The target is TsaE, a tRNA threonylcarbamoyladenosine biosynthesis protein from Bacteroidota: MAADNEIIVQSVLALDEVASRILNTYPDSRVFAFHGSMGAGKTTLIKSLCKQLGVDATVSSPTFTIINEYVAEDGIYIYHFDFYRLKSAREAFDTGAADYLSGGGYCFIEWPEVAPEILPDGTIHISILPGSGESERLILIGHSIAASAD

The starting design is a 63-residue minibinder: SRKARYRRLLRRARRAVKEGVFPPKFLQYLDRAQKALEEGPKASESDKQIYRDVINFLAAFFK

In silico complex, binder last:
Amino acid sequence: MAADNEIIVQSVLALDEVASRILNTYPDSRVFAFHGSMGAGKTTLIKSLCKQLGVDATVSSPTFTIINEYVAEDGIYIYHFDFYRLKSAREAFDTGAADYLSGGGYCFIEWPEVAPEILPDGTIHISILPGSGESERLILIGHSIAASAD
Amino acid sequence: SRKARYRRLLRRARRAVKEGVFPPKFLQYLDRAQKALEEGPKASESDKQIYRDVINFLAAFFK
């Protein structure tokens, strides 16, 4: 019953294709957590996702606001979180992020490891790892897996 | 300890590759992460970055 985890070996220049594949593979998912070092392509992939959803505005990582908000073409809200500057999970909760994450809009989260506790069950995790070439990336996509009962 | 926890995450990830949860190509990343974990401060910056990215993903993935 669980969806297969997916690996994509792609140039960072082909992230529009990756974004389309993510949305087609997880059409009912709204919360996506992006793992990877600075410069890996997280924000670029989020820009592509927003474009696929019909966002016309310039998309950039939040710096001071922690959360940027956009509206998709069908009127659903998109929230782009960047937890990089937060010092603890408590600070993430204090921003009110949990209300956004449960609210039914799209949530794209950079640096989720700062506050893993805030992520709802069913969050899609996306990891962008460097590939063999400078622009090549390995992209892992999948649901979190509960610990074994045994 | 923290190192022991991370070793368990890496072992769990290798098992997940074997079970088809992650593709075989991920093994080379797990190998680099393991090497960086054991080398500690002496690991290259490139290997340290792979290590951090892999551990952060797995900690979230296997929560």
């Amino acid at each position: 019953m669980a969806a297969d985890n997916e690996i994509i070996v792609q140039s960072v220049l082909a992230l529009d294709e990756v974004a389309s594949r993510i949305l087609n593979t997880y059409p009912d998912s709204r919360v996506f957590a992006f793992h990877g070092s600075m410069g890996a392509g997280k924000t670029t992939l989020i820009k592509s996702l927003c474009k696929q959803l019909g966002v016309d505005a310039t998309v950039s990582s939040p710096t001071f606001t922690i959360i940027n908000e956009y509206v998709a073409e069908d009127g659903i809200y998109i929230y782009h979180f960047d937890f990089y500057r937060l010092k603890s999970a408590r600070e993430a909760f204090d921003t009110g992020a949990a209300d956004y994450l449960s609210g039914g809009g799209y949530c794209f989260i950079e640096w989720p490891e700062v506050a893993p506790e805030i992520l709802p069950d069913g969050t899609i995790h996306i990891s962008i790892l460097p590939g063999s070439g400078e622009s090549e990336r390995l992209i892992l996509i999948g649901h979190s897996i509960a610990a074994s009962a045994d | 300890s923290r190192k022991a926890r991370y070793r368990r995450l890496l072992r769990r990830a290798r098992r997940a590759v074997k079970e088809g949860v992650f593709p075989p190509k991920f093994l080379q990343y797990l190998d680099r992460a393991q090497k960086a974990l054991e080398e500690g401060p002496k690991a290259s910056e490139s290997d340290k970055q792979i290590y951090r990215d892999v551990i952060n993903f797995l900690a979230a993935f296997f929560k």

The site spans target strand residues H35, H125, S127, L129 and L140, the neighboring S37 and E113, and the tail around I145. The binder meets it mainly with helices 2 and 3. All structures and binding effects here are computed, not measured. Each mutant is made from the running best, initially the starting design, and changes always refer to the binder.

The first mutant is D53W/F57Y. D53 hydrogen-bonds to the backbone of target S37, while F57 lies against target H35, H125, S127 and L140. Carrying both changes, the binder is predicted to attach far less firmly. No reliable complex emerges. A lost hydrogen bond or crowding by the larger side chains could be responsible.

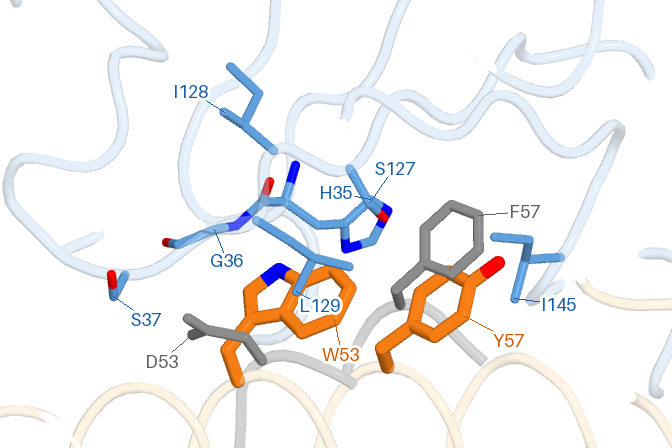
D53W/F57Y near target H35, S37, S127 and L129, with old side chains gray, new ones orange and target residues blue. Only one of the repeated predictions is pictured each time, with dashes for its possible hydrogen bonds; the text goes by what most predictions agree on, which may be fewer bonds.

R12L/F57A replaces an arginine that grazes target A146 to S148 and trims the same phenylalanine. After these changes, the binder is predicted to bind tighter, and this becomes the running best. L12 and A57 make little contact, but binder A60 gains target H35 and a backbone hydrogen bond to S144. Helix 3 may settle differently, though neither change can be credited alone.

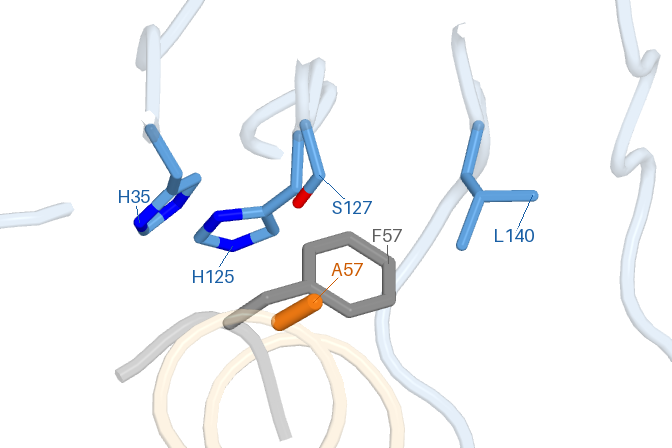
F57A beside target H35, H125, S127 and L140.

F22A/F61W alters two aromatics. F22 brushes target N5 and L140, while F61 contacts N5 and L140 to G142 and forms a backbone hydrogen bond with I145. The pair makes the binder far inferior to the running best in predicted binding. The model finds no dependable placement. Alanine may leave a gap, or tryptophan may be too large.

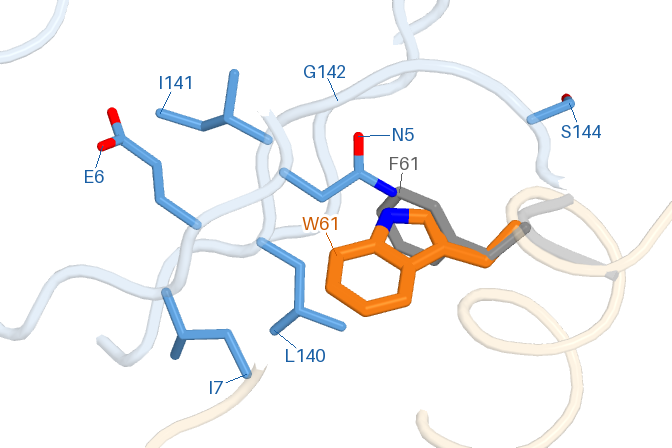
F61W among target N5, I7, L140 and G142.

A57F/A60L enlarges two alanines, the first just reaching target S127, the second touching H35 and H125. The computed reading is a probable gain in affinity, and both changes are carried forward. F57 recovers its original contacts, and L60 extends to target P112, E113 and P116. Together they seem to cover more of the nonpolar surface offered by the histidine and proline rings.

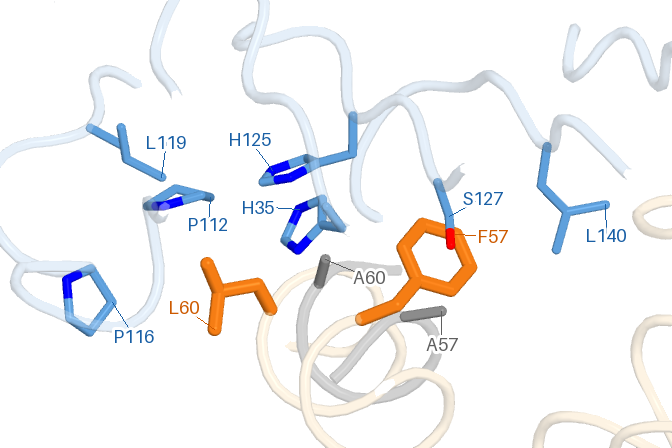
A57F/A60L with target H35, P112, P116, H125 and L140.

L60Q puts a polar amide in place of that leucine, which spans target H35, P112, E113, P116 and H125. Predicted binding is much worse than that of the running best. Of those partners Q60 keeps only H125, and binder K63 loses its salt bridge to target D121. This single change suggests that a polar side chain suits the patch poorly.

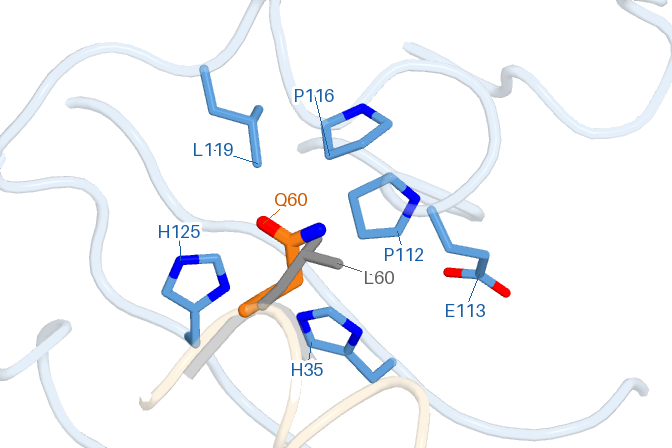
L60Q facing target H35, P112, E113, P116 and H125.

V21T/F57H adds polarity at V21, which touches target A3 and N5, and at F57, over target H35, H125, S127 and L140. Carrying these changes, the binder is expected to hold much less firmly. Its position becomes uncertain. Burying polar groups without hydrogen-bond partners is costly, which could apply at either position.

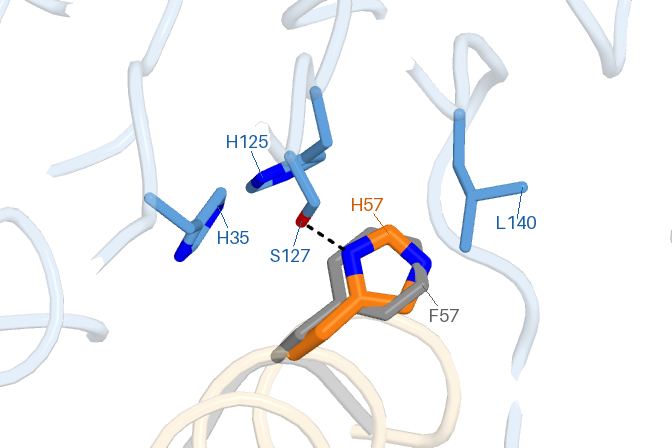
F57H next to target H35, H125, S127 and L140.

F22Y adds a hydroxyl to a loop residue resting against target L140. After this change, the binder is predicted to bind far more loosely. No trustworthy complex is obtained. The hydroxyl may lack room or a partner beside the leucine.

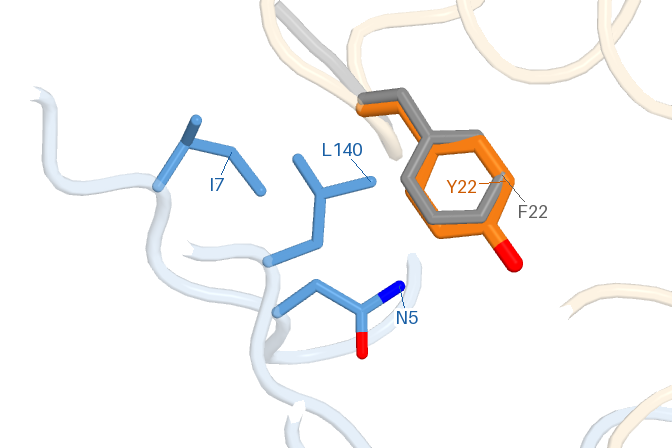
F22Y, overlaid on the earlier design's pose, with target N5, I7 and L140.

L12R/Y51H restores arginine where leucine touches target A147 and replaces a tyrosine with no lasting target contact. In modelled binding, this makes the binder superior to the running best, which it replaces. R12 hydrogen-bonds to the backbone of target A146 and A147, and binder V21 gains target I145, while H51 makes no stable contact. Arginine suits exposed backbone carbonyls, but an indirect effect of H51 cannot be excluded.

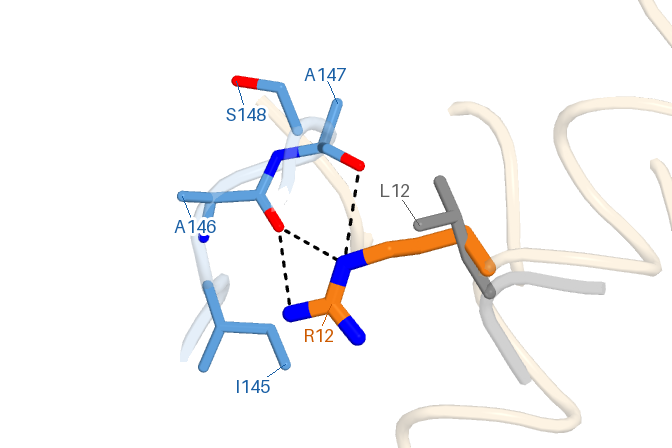
L12R alongside target I145 to S148.

F57L/L60F swaps two side chains, with F57 covering target H35, S127 and L140, and L60 the patch around P112. The prediction is a large loss in affinity. The binder has no convincing placement. Since composition is unchanged, shape and position appear to matter beyond hydrophobicity.

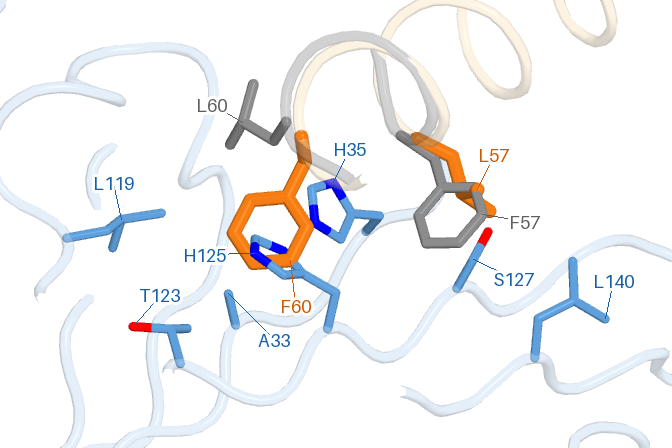
F57L/L60F, overlaid on the earlier design's pose, with target H35, L119, H125 and L140.

I50V/F62P shortens I50, which touches target P130, and puts proline at F62, which meets target I145 and A147. Modelled binding is far worse than that of the running best. The binder shifts, V50 loses its contact, P62 only skims target S148, and binder R12 loses its hydrogen bonds. Proline may distort the backbone beside the target's tail, though the shorter valine could also contribute.

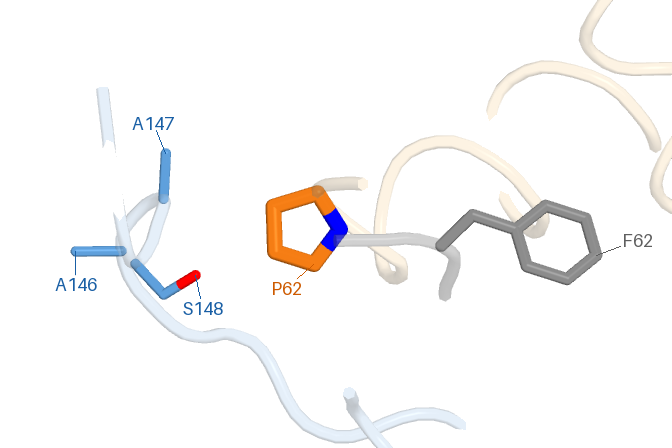
F62P near target A146 to S148, with the old binder overlaid on the new pose.

E19L replaces a helix 1 glutamate that has no persistent target contact. Carrying it, the binder is predicted to attach much less firmly. L19 makes no lasting contact either, yet binder V21, L60 and F62 each lose an interaction with the target's tail. The effect seems indirect, and the contacts do not reveal its cause.

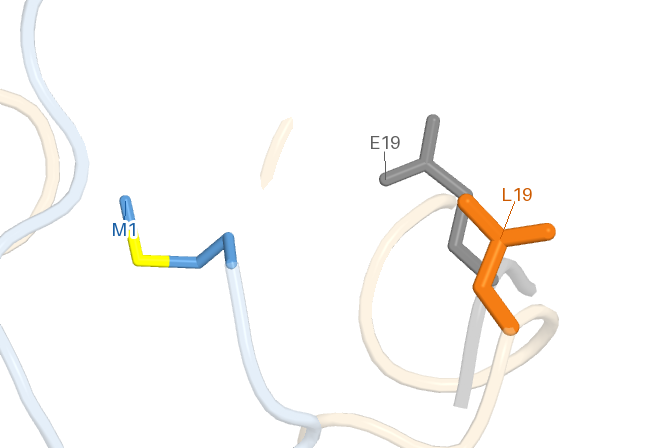
E19L with target M1.

R15K/F61Y changes R15, which grazes target A147 to A149, and F61, which lies along target G142, H143 and I145. After these changes, the binder is expected to bind much more loosely. It moves on the target, K15 loses contact, and Y61 meets target N5 instead, giving up the backbone hydrogen bond to I145. The added hydroxyl may not fit the original seat, although R15K is not tested separately.

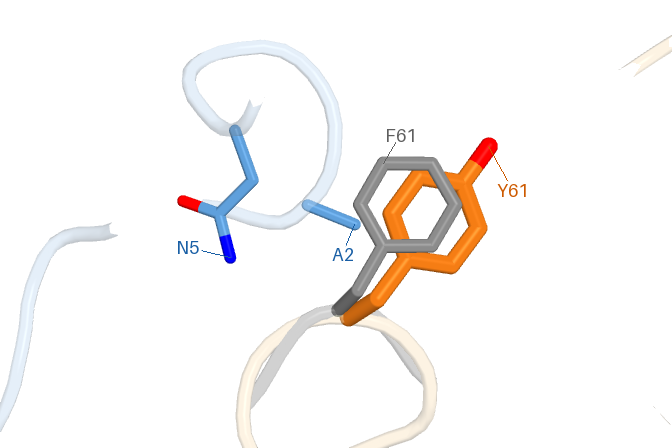
F61Y near target A2 and N5, with the old binder overlaid on the new pose.

R12L/L60F removes the arginine bonded to target A146 and A147 and enlarges the leucine on the P112 patch. This leaves the binder far inferior to the running best in predicted binding. F60 keeps the patch and adds target L119, but R12's hydrogen bonds disappear, binder F57 loses target H35, and binder K63 loses a backbone bond to target I145. The ring may displace its neighbors while the hold on the tail weakens.

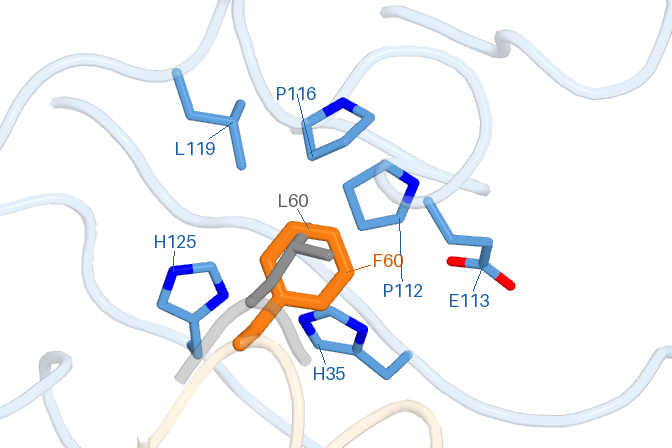
L60F against target H35, P112, P116, L119 and H125.

F22Y/Q49D alters F22, against target L140, and Q49, against target S37. The computed reading is a large drop in affinity. The binder is displaced, with Y22 meeting target I7, D49 hardly reaching S37, and binder R12 losing its hydrogen bonds. Given its earlier result alone, F22Y may be enough to explain this.

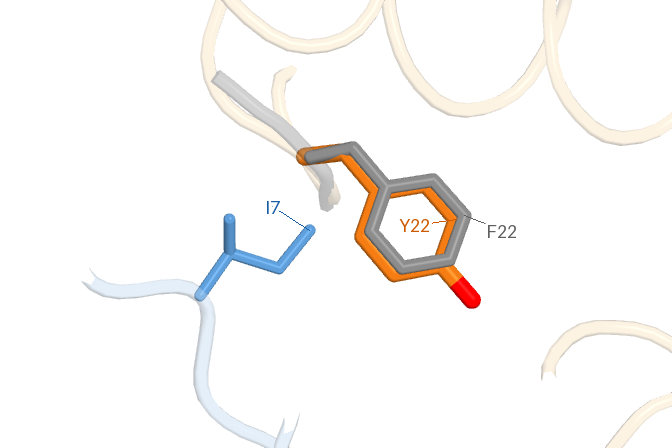
F22Y beside target I7, with the old binder overlaid on the new pose.

R12M/Q49Y again changes the residues contacting target A146 and A147 and target S37. Predicted binding is worse than that of the running best. M12 still touches A147 but cannot donate arginine's hydrogen bonds, and Y49 only brushes S37. A new hydrogen bond from binder D53 to S37 apparently does not compensate.

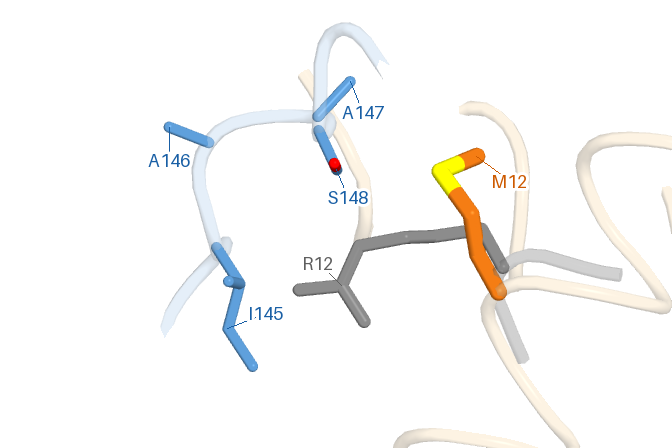
R12M alongside target I145 to S148.

F62I substitutes a branched aliphatic side chain for the ring touching target I145 and A147. Carrying it, the binder is expected to attach more firmly, and the change is kept. I62 retains both partners, and binder F61 gains target H125, although binder L60 loses its backbone bond to target S144. The smaller hydrophobic residue may let the binder's end seat more closely.

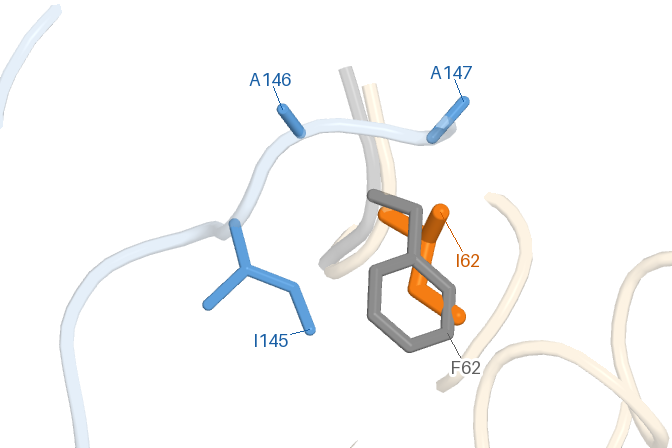
F62I with target I145, A146 and A147.

This mutant is the overall best. It differs from the start by Y51H/A60L/F62I, has a confidently modelled interface and is predicted to bind far better: SRKARYRRLLRRARRAVKEGVFPPKFLQYLDRAQKALEEGPKASESDKQIHRDVINFLALFIK

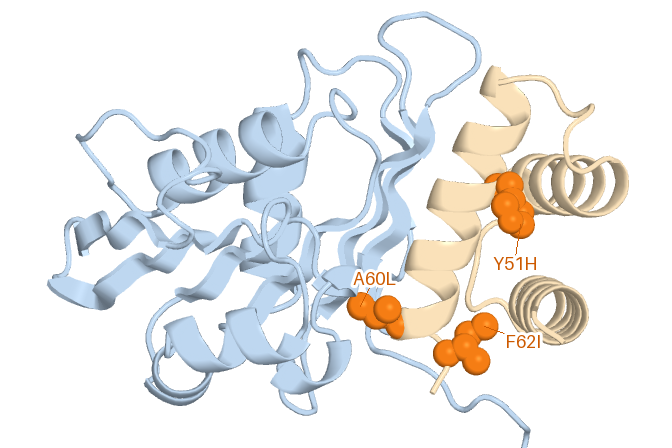
The final complex, with the target pale blue, the binder pale orange and side chains that differ from the start as orange spheres.

For this target, the predictions favor a hydrophobic core of well-matched shapes. Binder L60 covers target H35, P112 and P116, with F57 beside it over S127 and L140, although A57 is tolerated in an earlier background. Binder F22 meets target L140, and F26, Y29 and I50 cover the stretch around target L129 and P130, though F26 and Y29 are never varied.

Along the target's tail, they favor phenylalanine at binder position 61, a compact hydrophobic isoleucine at 62 and, in the later designs, a hydrogen-bonding arginine at 12. Polar contacts line the edges, with binder D53 bonded to target S37, and binder K25 and K63 paired with target E136 and D121.

The clearest changes to avoid, each predicted to be costly alone, are F22Y, L60Q and E19L, the last despite making no steady target contact. Phenylalanine at 60, larger rings at 61, proline at 62 and tyrosine, histidine or leucine at 57 also fare poorly, but only in pairs of changes, so the case against each is less certain.